How does a binder grip a surface made of small, greasy side chains ringed by long, charged ones? That was the problem posed by this site on a DUF4326 domain-containing protein from Parafrankia. Helical stretches offered alanine and valine alongside arginine, and the end of the chain added a loop carrying both charges. The binder was a nanobody. All complexes of target and binder were modeled, so both the structures and the binding outcomes are predictions, not measurements.

Target sequence: MTSPTRITVYPRRRKAAAGTLNVTRIGRYGNPFLVDEHGQDKAVRLHAAWLVGAGPDSYPNGKRKFHLSRSWVLANLAPVATAPYVGCTCDPDEPCHADTLIRLATREVA

Starting nanobody: QVQLQESGGGLVQPGGSLRLSCAASGTIYNMDFMGWYRQAPGKERELVASILGRNLIVYAESVEGRFTISRDNVKNTLYLQMNSLKPEDTAMYYCRDYNTNSWGQGTQVTVSS

Computed backbone of the complex, before any changes:
């Protein structure tokens, strides 16, 4: 089974490729660490550290009615592993929390 | 199915250094998804550092710049180089394999005058 491809999604400009799992903050796979507060690189590192145990389990997700929960993400890595595409709004050549999700979901077994 | 054994802990003065090792045995896939955690008395266990695949290493903010995580896939050993140790680094240190969610028994690090 092939690993997911990370792609950039443009929600206001065009439809994403069929089978794209959207990992922006519109859903529960979003990164609670904002790029505007931390910069791109640090936001990605904080997200990764969070998923492996740094800090509280959950954070509010702006005005949305659900929190972003580490426990939920870890319990829901299977959809990430099986999606043909994993989509975020980051530029293609930037580090992105989508990369971390894919790494965790598809961890290699030798 | 993975057994993890930490070593290298001990008593050290503030400003000193220690290197922790975590030897992995049993059904080992690789050391590319491993981490160090610590727990001081009366506190919750907290992340220290993790390797999350070939190109992603993360550190807790409190140890960044002072601690270095590394591994040796030939020896199936994870390392934590701890420099500029402070009394607040005093804790039981555990290694973790994310692939099997396995933990070691821990090694004590005590930083005291």
């Amino acid at each position: 089974m092939t690993s997911p491809t990370r792609i950039t999604v443009y929600p206001r400009r065009r439809k994403a490729a069929a089978g794209t799992l959207n990992v922006t903050r519109i859903g529960r796979y979003g990164n609670p660490f904002l790029v505007d507060e931390h910069g791109q690189d640090k936001a990605v590192r904080l997200h990764a550290a969070w998923l492996v145990g740094a800090g509280p389990d959950s954070y509010p997700n702006g005005k949305r009615k659900f929190h972003l929960s580490r426990s939920w993400v870890l319990a829901n890595l299977a959809p990430v592993a099986t999606a043909p595409y994993v989509g975020c709004t980051c530029d293609p050549d930037e580090p992105c929390h989508a990369d971390t999700l894919i790494r965790l979901a598809t961890r290699e077994v030798a | 199915q993975v057994q993890l054994q930490e070593s290298g802990g001990g008593l050290v003065q503030p400003g000193g250094s220690l290197r922790l090792s975590c030897a992995a045995s049993g059904t080992i896939y690789n050391m590319d998804f491993m981490g160090w955690y610590r727990q001081a008395p009366g506190k919750e266990r907290e992340l220290v550092a993790s390797i999350l695949g070939r190109n992603l290493i993360v550190y807790a903010e409190s140890v960044e710049g002072r601690f270095t995580i590394s591994r040796d896939n030939v020896k199936n050993t994870l390392y934590l180089q701890m420099n500029s140790l402070k009394p607040e680094d005093t804790a039981m240190y555990y290694c973790r394999d994310y692939n099997t969610n396995s933990w070691g028994q821990g090694t004590q690090v005590t930083v005291s005058s």

Numbering is sequential along each chain and follows no antibody scheme. At the outset, the binder's Phe33, in the CDR1 loop, lay against target Arg103 and Arg107. Target Val52 was surrounded by the binder's Leu47, Leu52 and Tyr98, and its backbone formed a hydrogen bond with binder Tyr37. Each step made one or more swaps in the template, meaning the best design so far.

## Step 1: Positions 29 and 99

The binder received Tyr29Phe/Asn99Glu, and the predicted outcome was a steep decline in binding. Tyr29, in CDR1, had made no consistent contact, while Asn99, in CDR3, had grazed target Arg107 and Glu108. The variant could not be placed reliably on the target. A new carboxylate near Glu108 may have been repelled, but the paired swaps left the cause open.

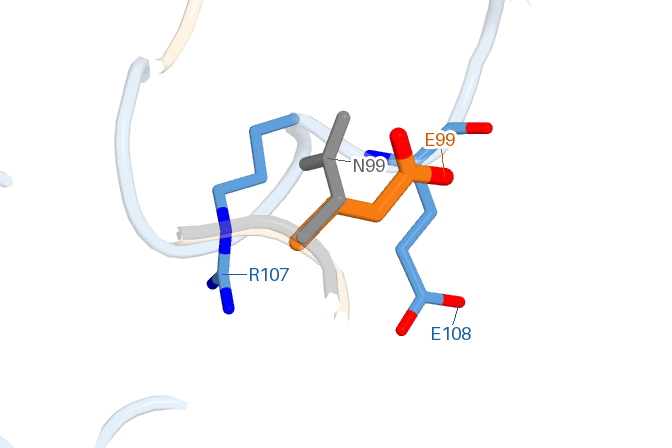
Asn99Glu near target Arg107 and Glu108, with the old side chain gray, the new one orange and target residues blue. Throughout, dashed lines are the polar contacts of just the one model drawn; a bond that most other predictions lack is treated as absent in the text.

## Step 2: Positions 29 and 98

With Tyr29Trp/Tyr98Ser in place, predicted binding fell. Tyr98, in CDR3, had rested on target Val52, whereas the small, polar serine only brushed Arg107. Trp29 just reached target Glu108, and binder Val58 picked up target Ala48. These additions perhaps failed to repay the lost nonpolar cover over Val52, though neither swap was isolated.

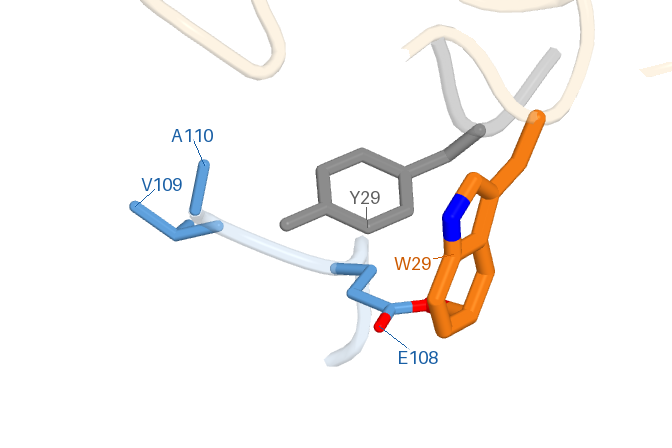
Tyr29Trp beside target Glu108, Val109 and Ala110.

## Step 3: Position 98

In the Tyr98Phe variant, predicted recognition of the target was far poorer than in the template. No dependable binding orientation emerged. Phenylalanine removed only a hydroxyl and kept the ring that had met target Val52, so the contacts did not explain a loss this large.

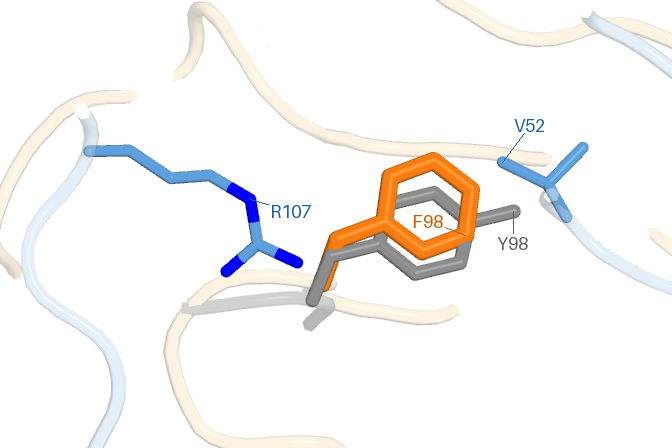
Tyr98Phe with target Val52 and Arg107.

## Step 4: Position 33

Phe33Glu against the template gave the template a large advantage in predicted binding. The phenyl ring had lain against target Arg103 and Arg107, and the glutamate variant found no convincing fit. An acid might seem the natural partner for two arginines, but their carbon chains and flat guanidinium groups also pair well with aromatic rings. That broad contact was probably worth more here than an opposite charge.

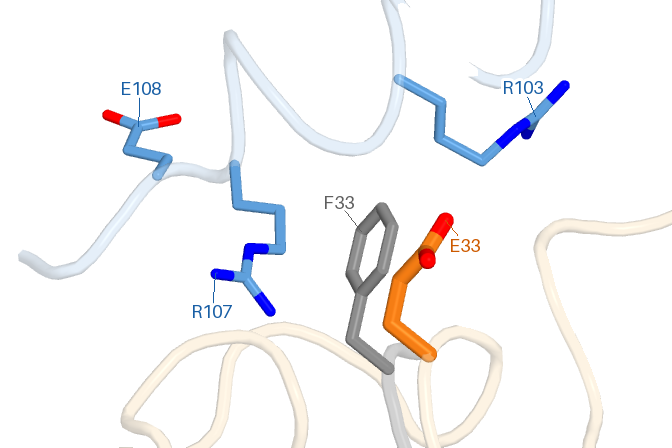
Phe33Glu facing target Arg103, Arg107 and Glu108.

## Step 5: Position 58

If Val58Ile was made, the binder was expected to bind worse. In CDR2, Val58 had touched target Ala49, and isoleucine extended to Arg45 and Ala48 as well. Meanwhile, binder Leu52 lost its own contact with Ala48. The extra carbon may have crowded a neighbor, showing how a residue can gain contacts without helping the whole interface.

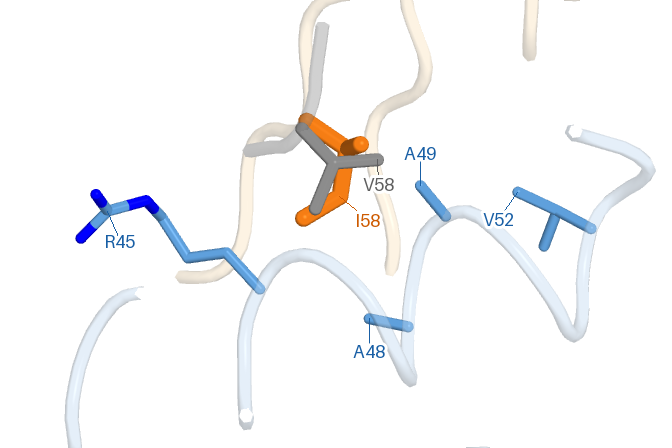
Val58Ile among target Arg45, Ala48, Ala49 and Val52.

## Step 6: Position 33

According to the prediction, the Phe33Trp variant bound far worse than the template. Tryptophan kept an aromatic face for target Arg103 and Arg107, yet the complex had no well-defined arrangement. The double ring was plausibly too large or wrongly shaped for this space. The starting design remained the template.

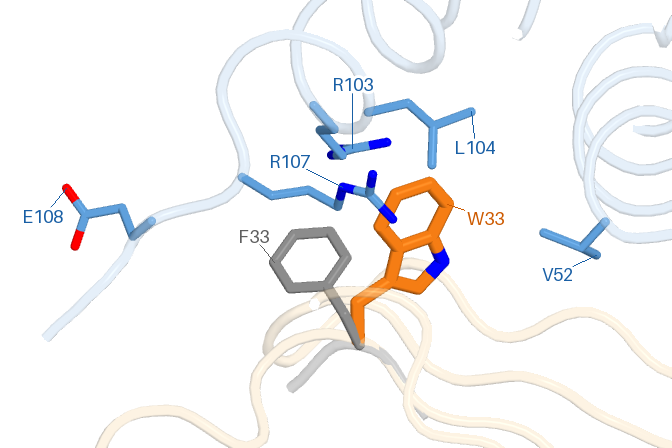
Phe33Trp, laid onto the earlier design's pose, near target Arg103, Leu104 and Arg107.

## Step 7: Position 56

Leu56Phe was introduced into CDR2, and the predicted outcome was improved binding. Leucine had only skimmed target Ala48, Thr100 and Arg103. Phenylalanine settled against Val44, Arg45, Ala48 and Arg103, spanning two helical segments. Its ring appeared to fill a space that leucine had left loose, with a surface suited to both small nonpolar groups and arginines. This variant became the template.

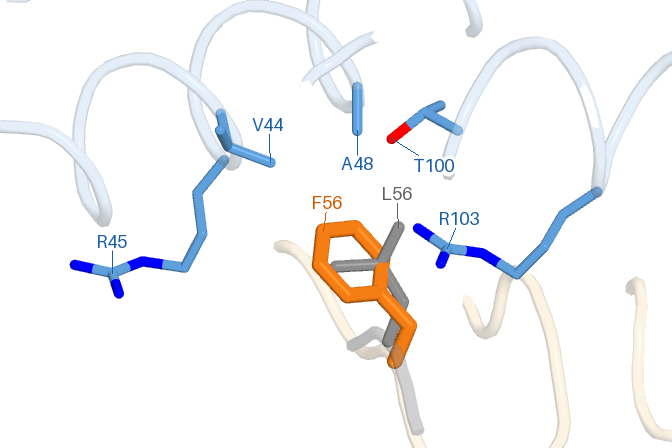
Leu56Phe among target Val44, Arg45, Ala48, Thr100 and Arg103.

## Step 8: Positions 50 and 52

With Ser50Gly/Leu52His in CDR2, predicted binding dropped sharply. Ser50 had lightly touched target Val52. Binder Leu52 had covered target Ala48 and Val52, while its backbone hydrogen-bonded to Arg103. The variant gave no trustworthy complex. A polar imidazole could have suited that greasy patch poorly, or glycine could have loosened the loop.

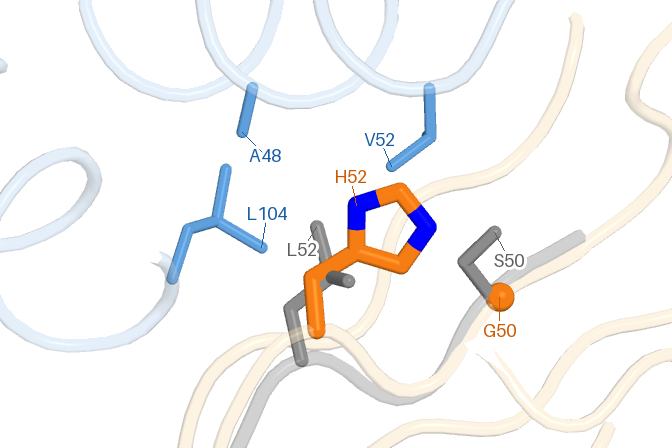
Leu52His and Ser50Gly, laid onto the earlier design's pose, with target Ala48, Val52 and Leu104.

## Step 9: Positions 56 and 58

In the Phe56Asp/Val58Ile variant, modeled recognition was much poorer than in the template. The ring's contacts with target Val44, Arg45, Ala48 and Arg103, and valine's with Arg45 and Ala49, gave way to an uncertain placement. Aspartate probably could not replace a ring, even between arginines. However, Val58Ile had already been unfavorable alone and may have shared the blame.

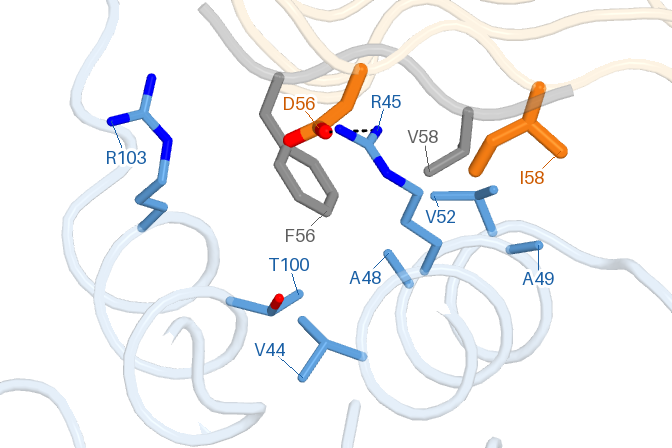
Phe56Asp and Val58Ile near target Val44, Arg45, Ala48, Ala49 and Arg103.

## Step 10: Positions 52 and 57

Between Leu52Phe/Ile57Leu and the template, predicted binding strongly favored the template. Binder Leu52 had fitted against target Ala48 and Val52, and Ile57 had made only glancing contact with Arg45. The variant lacked a credible docked position. Both swaps preserved hydrophobicity, which suggested a problem of shape, perhaps the bulkier ring at 52.

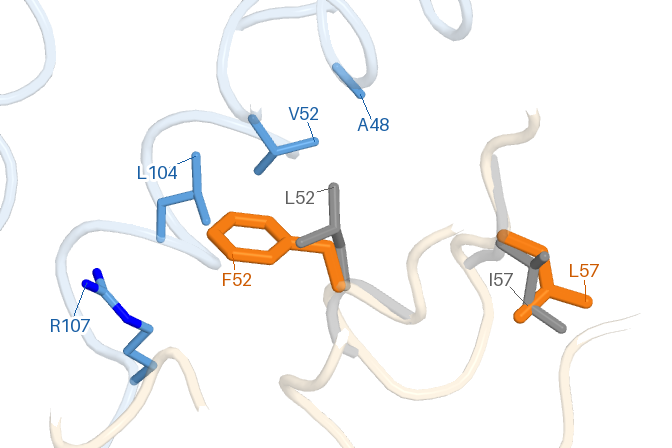
Leu52Phe and Ile57Leu, laid onto the earlier design's pose, with target Ala48, Val52, Leu104 and Arg107.

## Step 11: Positions 98 and 99

Once Tyr98Leu/Asn99Arg was made, the binder was expected to bind better. Leu98 did what tyrosine had done, covering target Val52 and hydrogen-bonding through its backbone to Arg107, so a hydroxyl was not essential there. Asn99 had leaned on target Val109, whereas Arg99 lay along Arg107 and hydrogen-bonded to its backbone. Framework Glu61 also gained contact with target Leu46.

Arginine's long reach and hydrogen-bond donors suit the exposed carbonyls of a loop, which offered a plausible reason for the gain. Both swaps entered the template.

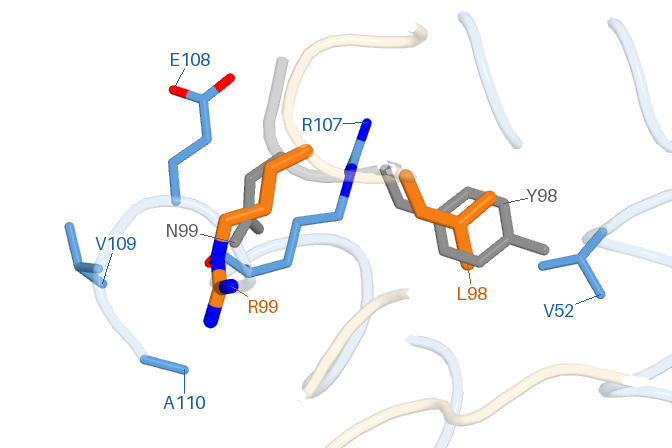
Asn99Arg and Tyr98Leu with target Val52 and the stretch from Arg107 to Ala110.

## Step 12: Positions 29 and 98

The Tyr29Ile/Leu98Tyr variant was predicted to bind about as well as the template. Tyr29 had by then rested on target Ala110, while isoleucine only grazed Glu108. Restored Tyr98 kept leucine's contacts with target Val52 and Arg107, and binder Phe56 regained target Val44. The tie hinted that Arg99 had supplied the preceding gain, although the swap at 29 blurred the comparison. The template was kept.

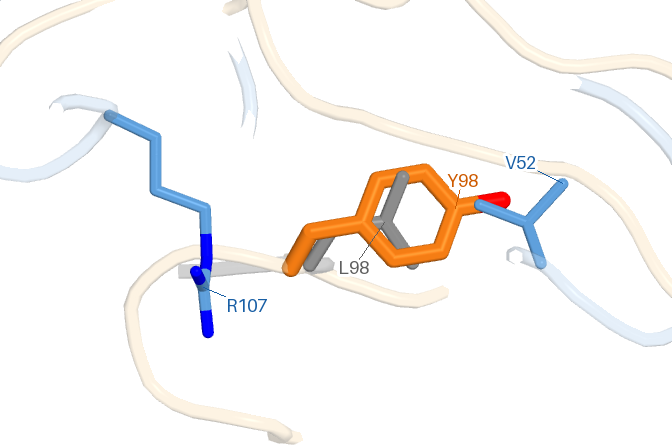
Leu98Tyr beside target Val52 and Arg107.

## Step 13: Positions 52 and 96

The binder was given Leu52Phe/Arg96Leu, and the computed outcome was a decline in binding. The nanobody adopted a different pose. Phe52 still met target Val52 but reached Leu74, giving up leucine's contact with Ala48 and backbone bond to Arg103. In CDR3, Arg96 had brushed target Val52, while Leu96 made no lasting contact. The ring may not have fitted the original arrangement, but removing the arginine could also have caused the shift.

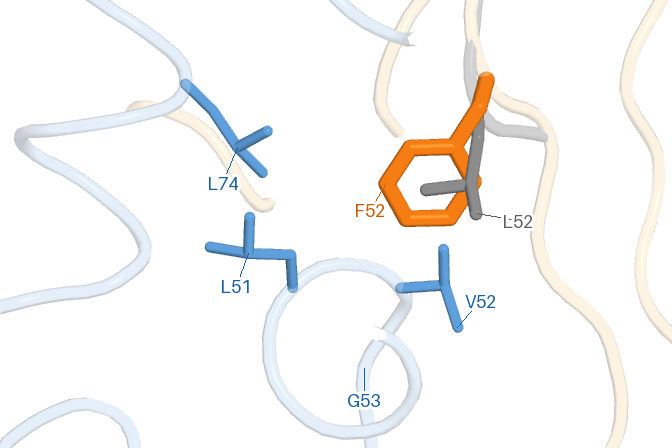
Leu52Phe, with the old binder laid onto the new pose, near target Leu51, Val52, Gly53 and Leu74.

## Step 14: Position 29

With Tyr29Phe alone, predicted binding stayed roughly level, and the template was unchanged. The ring moved from target Ala110 to Val109, trading one small nonpolar partner for another. The hydroxyl thus seemed dispensable. This also cast suspicion on Asn99Glu in step 1, though that template had been different.

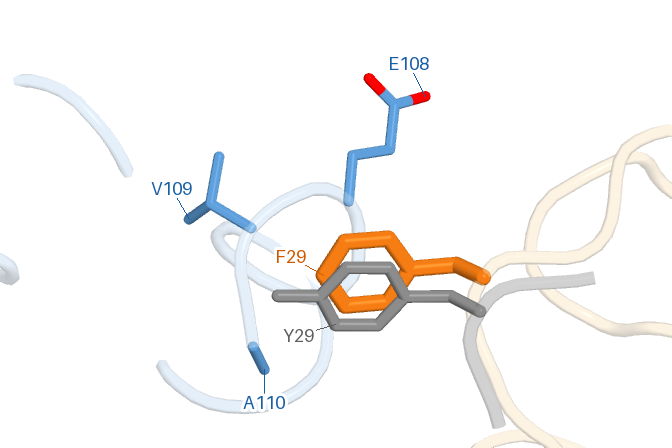
Tyr29Phe alongside target Glu108, Val109 and Ala110.

## Step 15: Positions 29 and 57

In the Tyr29Arg/Ile57Ala variant, predicted recognition improved over the template. Where tyrosine had touched target Ala110, Arg29 hydrogen-bonded to the backbone of Glu108 and lay against Val109. Binder Asn30 gained a hydrogen bond to the backbone of Ala110, Arg99 added contact with Glu108, and Val58 reached Ala48.

There were costs: Ala57 lacked isoleucine's backbone bond to target Arg45, and binder Leu52 lost its bond to Arg103. A firmer hold on the target's tail probably outweighed them, although neither swap could be credited alone. Both were carried forward.

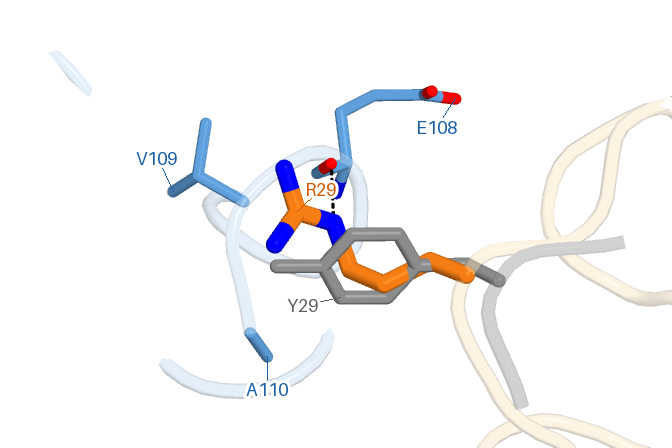
Tyr29Arg next to target Glu108, Val109 and Ala110.

## Step 16: Position 99

Comparing Arg99His with the template, the advantage in predicted binding went to the template. Arg99 had hydrogen-bonded to the backbones of target Arg107 and Ala110 and lain against Arg107 and Glu108. The shorter, mostly neutral histidine kept only the packing on Arg107. Binder Leu52 recovered its bond to Arg103, but Arg29 lost target Val109, and Asn30 and Phe33 both lost Ala110. Arg99 therefore seemed to hold the tail in place for CDR1.

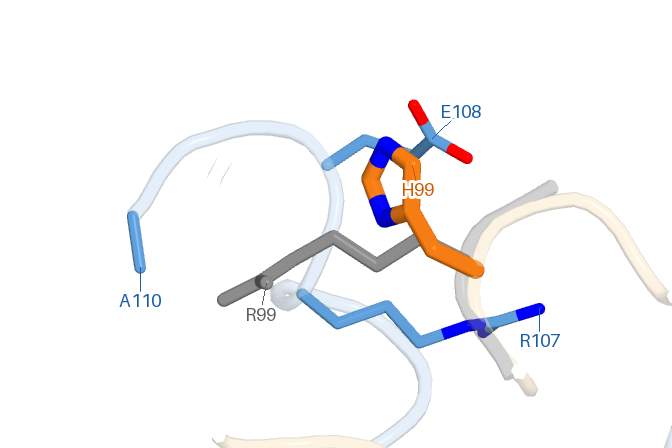
Arg99His with target Arg107, Glu108 and Ala110.

## Step 17: Positions 33 and 99

If Phe33Val/Arg99Gly was made, the binder was expected to bind far worse. Phe33 had covered target Arg103, Arg107 and Ala110, but valine only skimmed Leu104 and Arg107. Gly99 lost arginine's hydrogen bonds and scarcely reached Arg107. Binder Asn30 released Ala110, and Glu61 lost a salt bridge to target Lys42. Renewed contacts from binder Leu52, Phe56 and Leu98 apparently could not offset the shrinking of two central side chains.

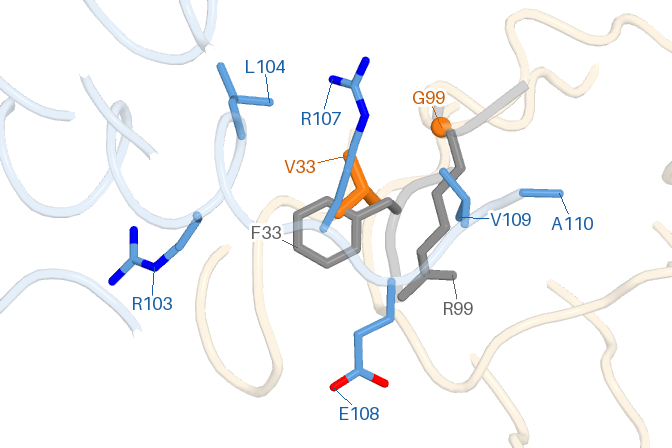
Arg99Gly and Phe33Val near target Arg103, Leu104 and the stretch from Arg107 to Ala110.

## What the site asked of a binder

The best design came from step 15 and carried Tyr29Arg/Leu56Phe/Ile57Ala/Tyr98Leu/Asn99Arg. It was predicted to bind far better than the starting nanobody, with a confidently modeled interface.

Final sequence: QVQLQESGGGLVQPGGSLRLSCAASGTIRNMDFMGWYRQAPGKERELVASILGRNFAVYAESVEGRFTISRDNVKNTLYLQMNSLKPEDTAMYYCRDLRTNSWGQGTQVTVSS

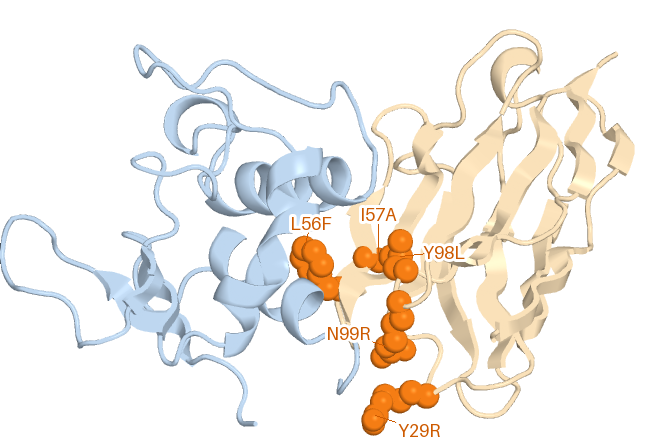
The whole final complex, with the target pale blue, the binder pale orange and side chains that differ from the start as orange spheres.

On the target's helices, the predictions favored closely fitted nonpolar side chains. The binder's Leu47, Leu52 and Val58 covered the patch around target Ala48, Ala49 and Val52, supported by a hydrogen bond from Tyr37 and a salt bridge from Glu61 to target Lys42. Phenylalanine suited binder positions 33 and 56, where the rings met target arginines. Position 98 accommodated leucine or tyrosine.

At the target's tail, from Arg107 to Ala110, the predictions favored donors able to reach the backbone. Arginine at binder position 99 had the clearest support, joined by Asn30 and by Arg29, which arrived together with Ala57.

The predictions argued against glutamate or tryptophan at 33, isoleucine at 58, phenylalanine at 98 and histidine at 99. Less certainly, because other swaps accompanied them, they also disfavored acids at 56 or 99, rings at 52, and small side chains at 33, 98 or 99.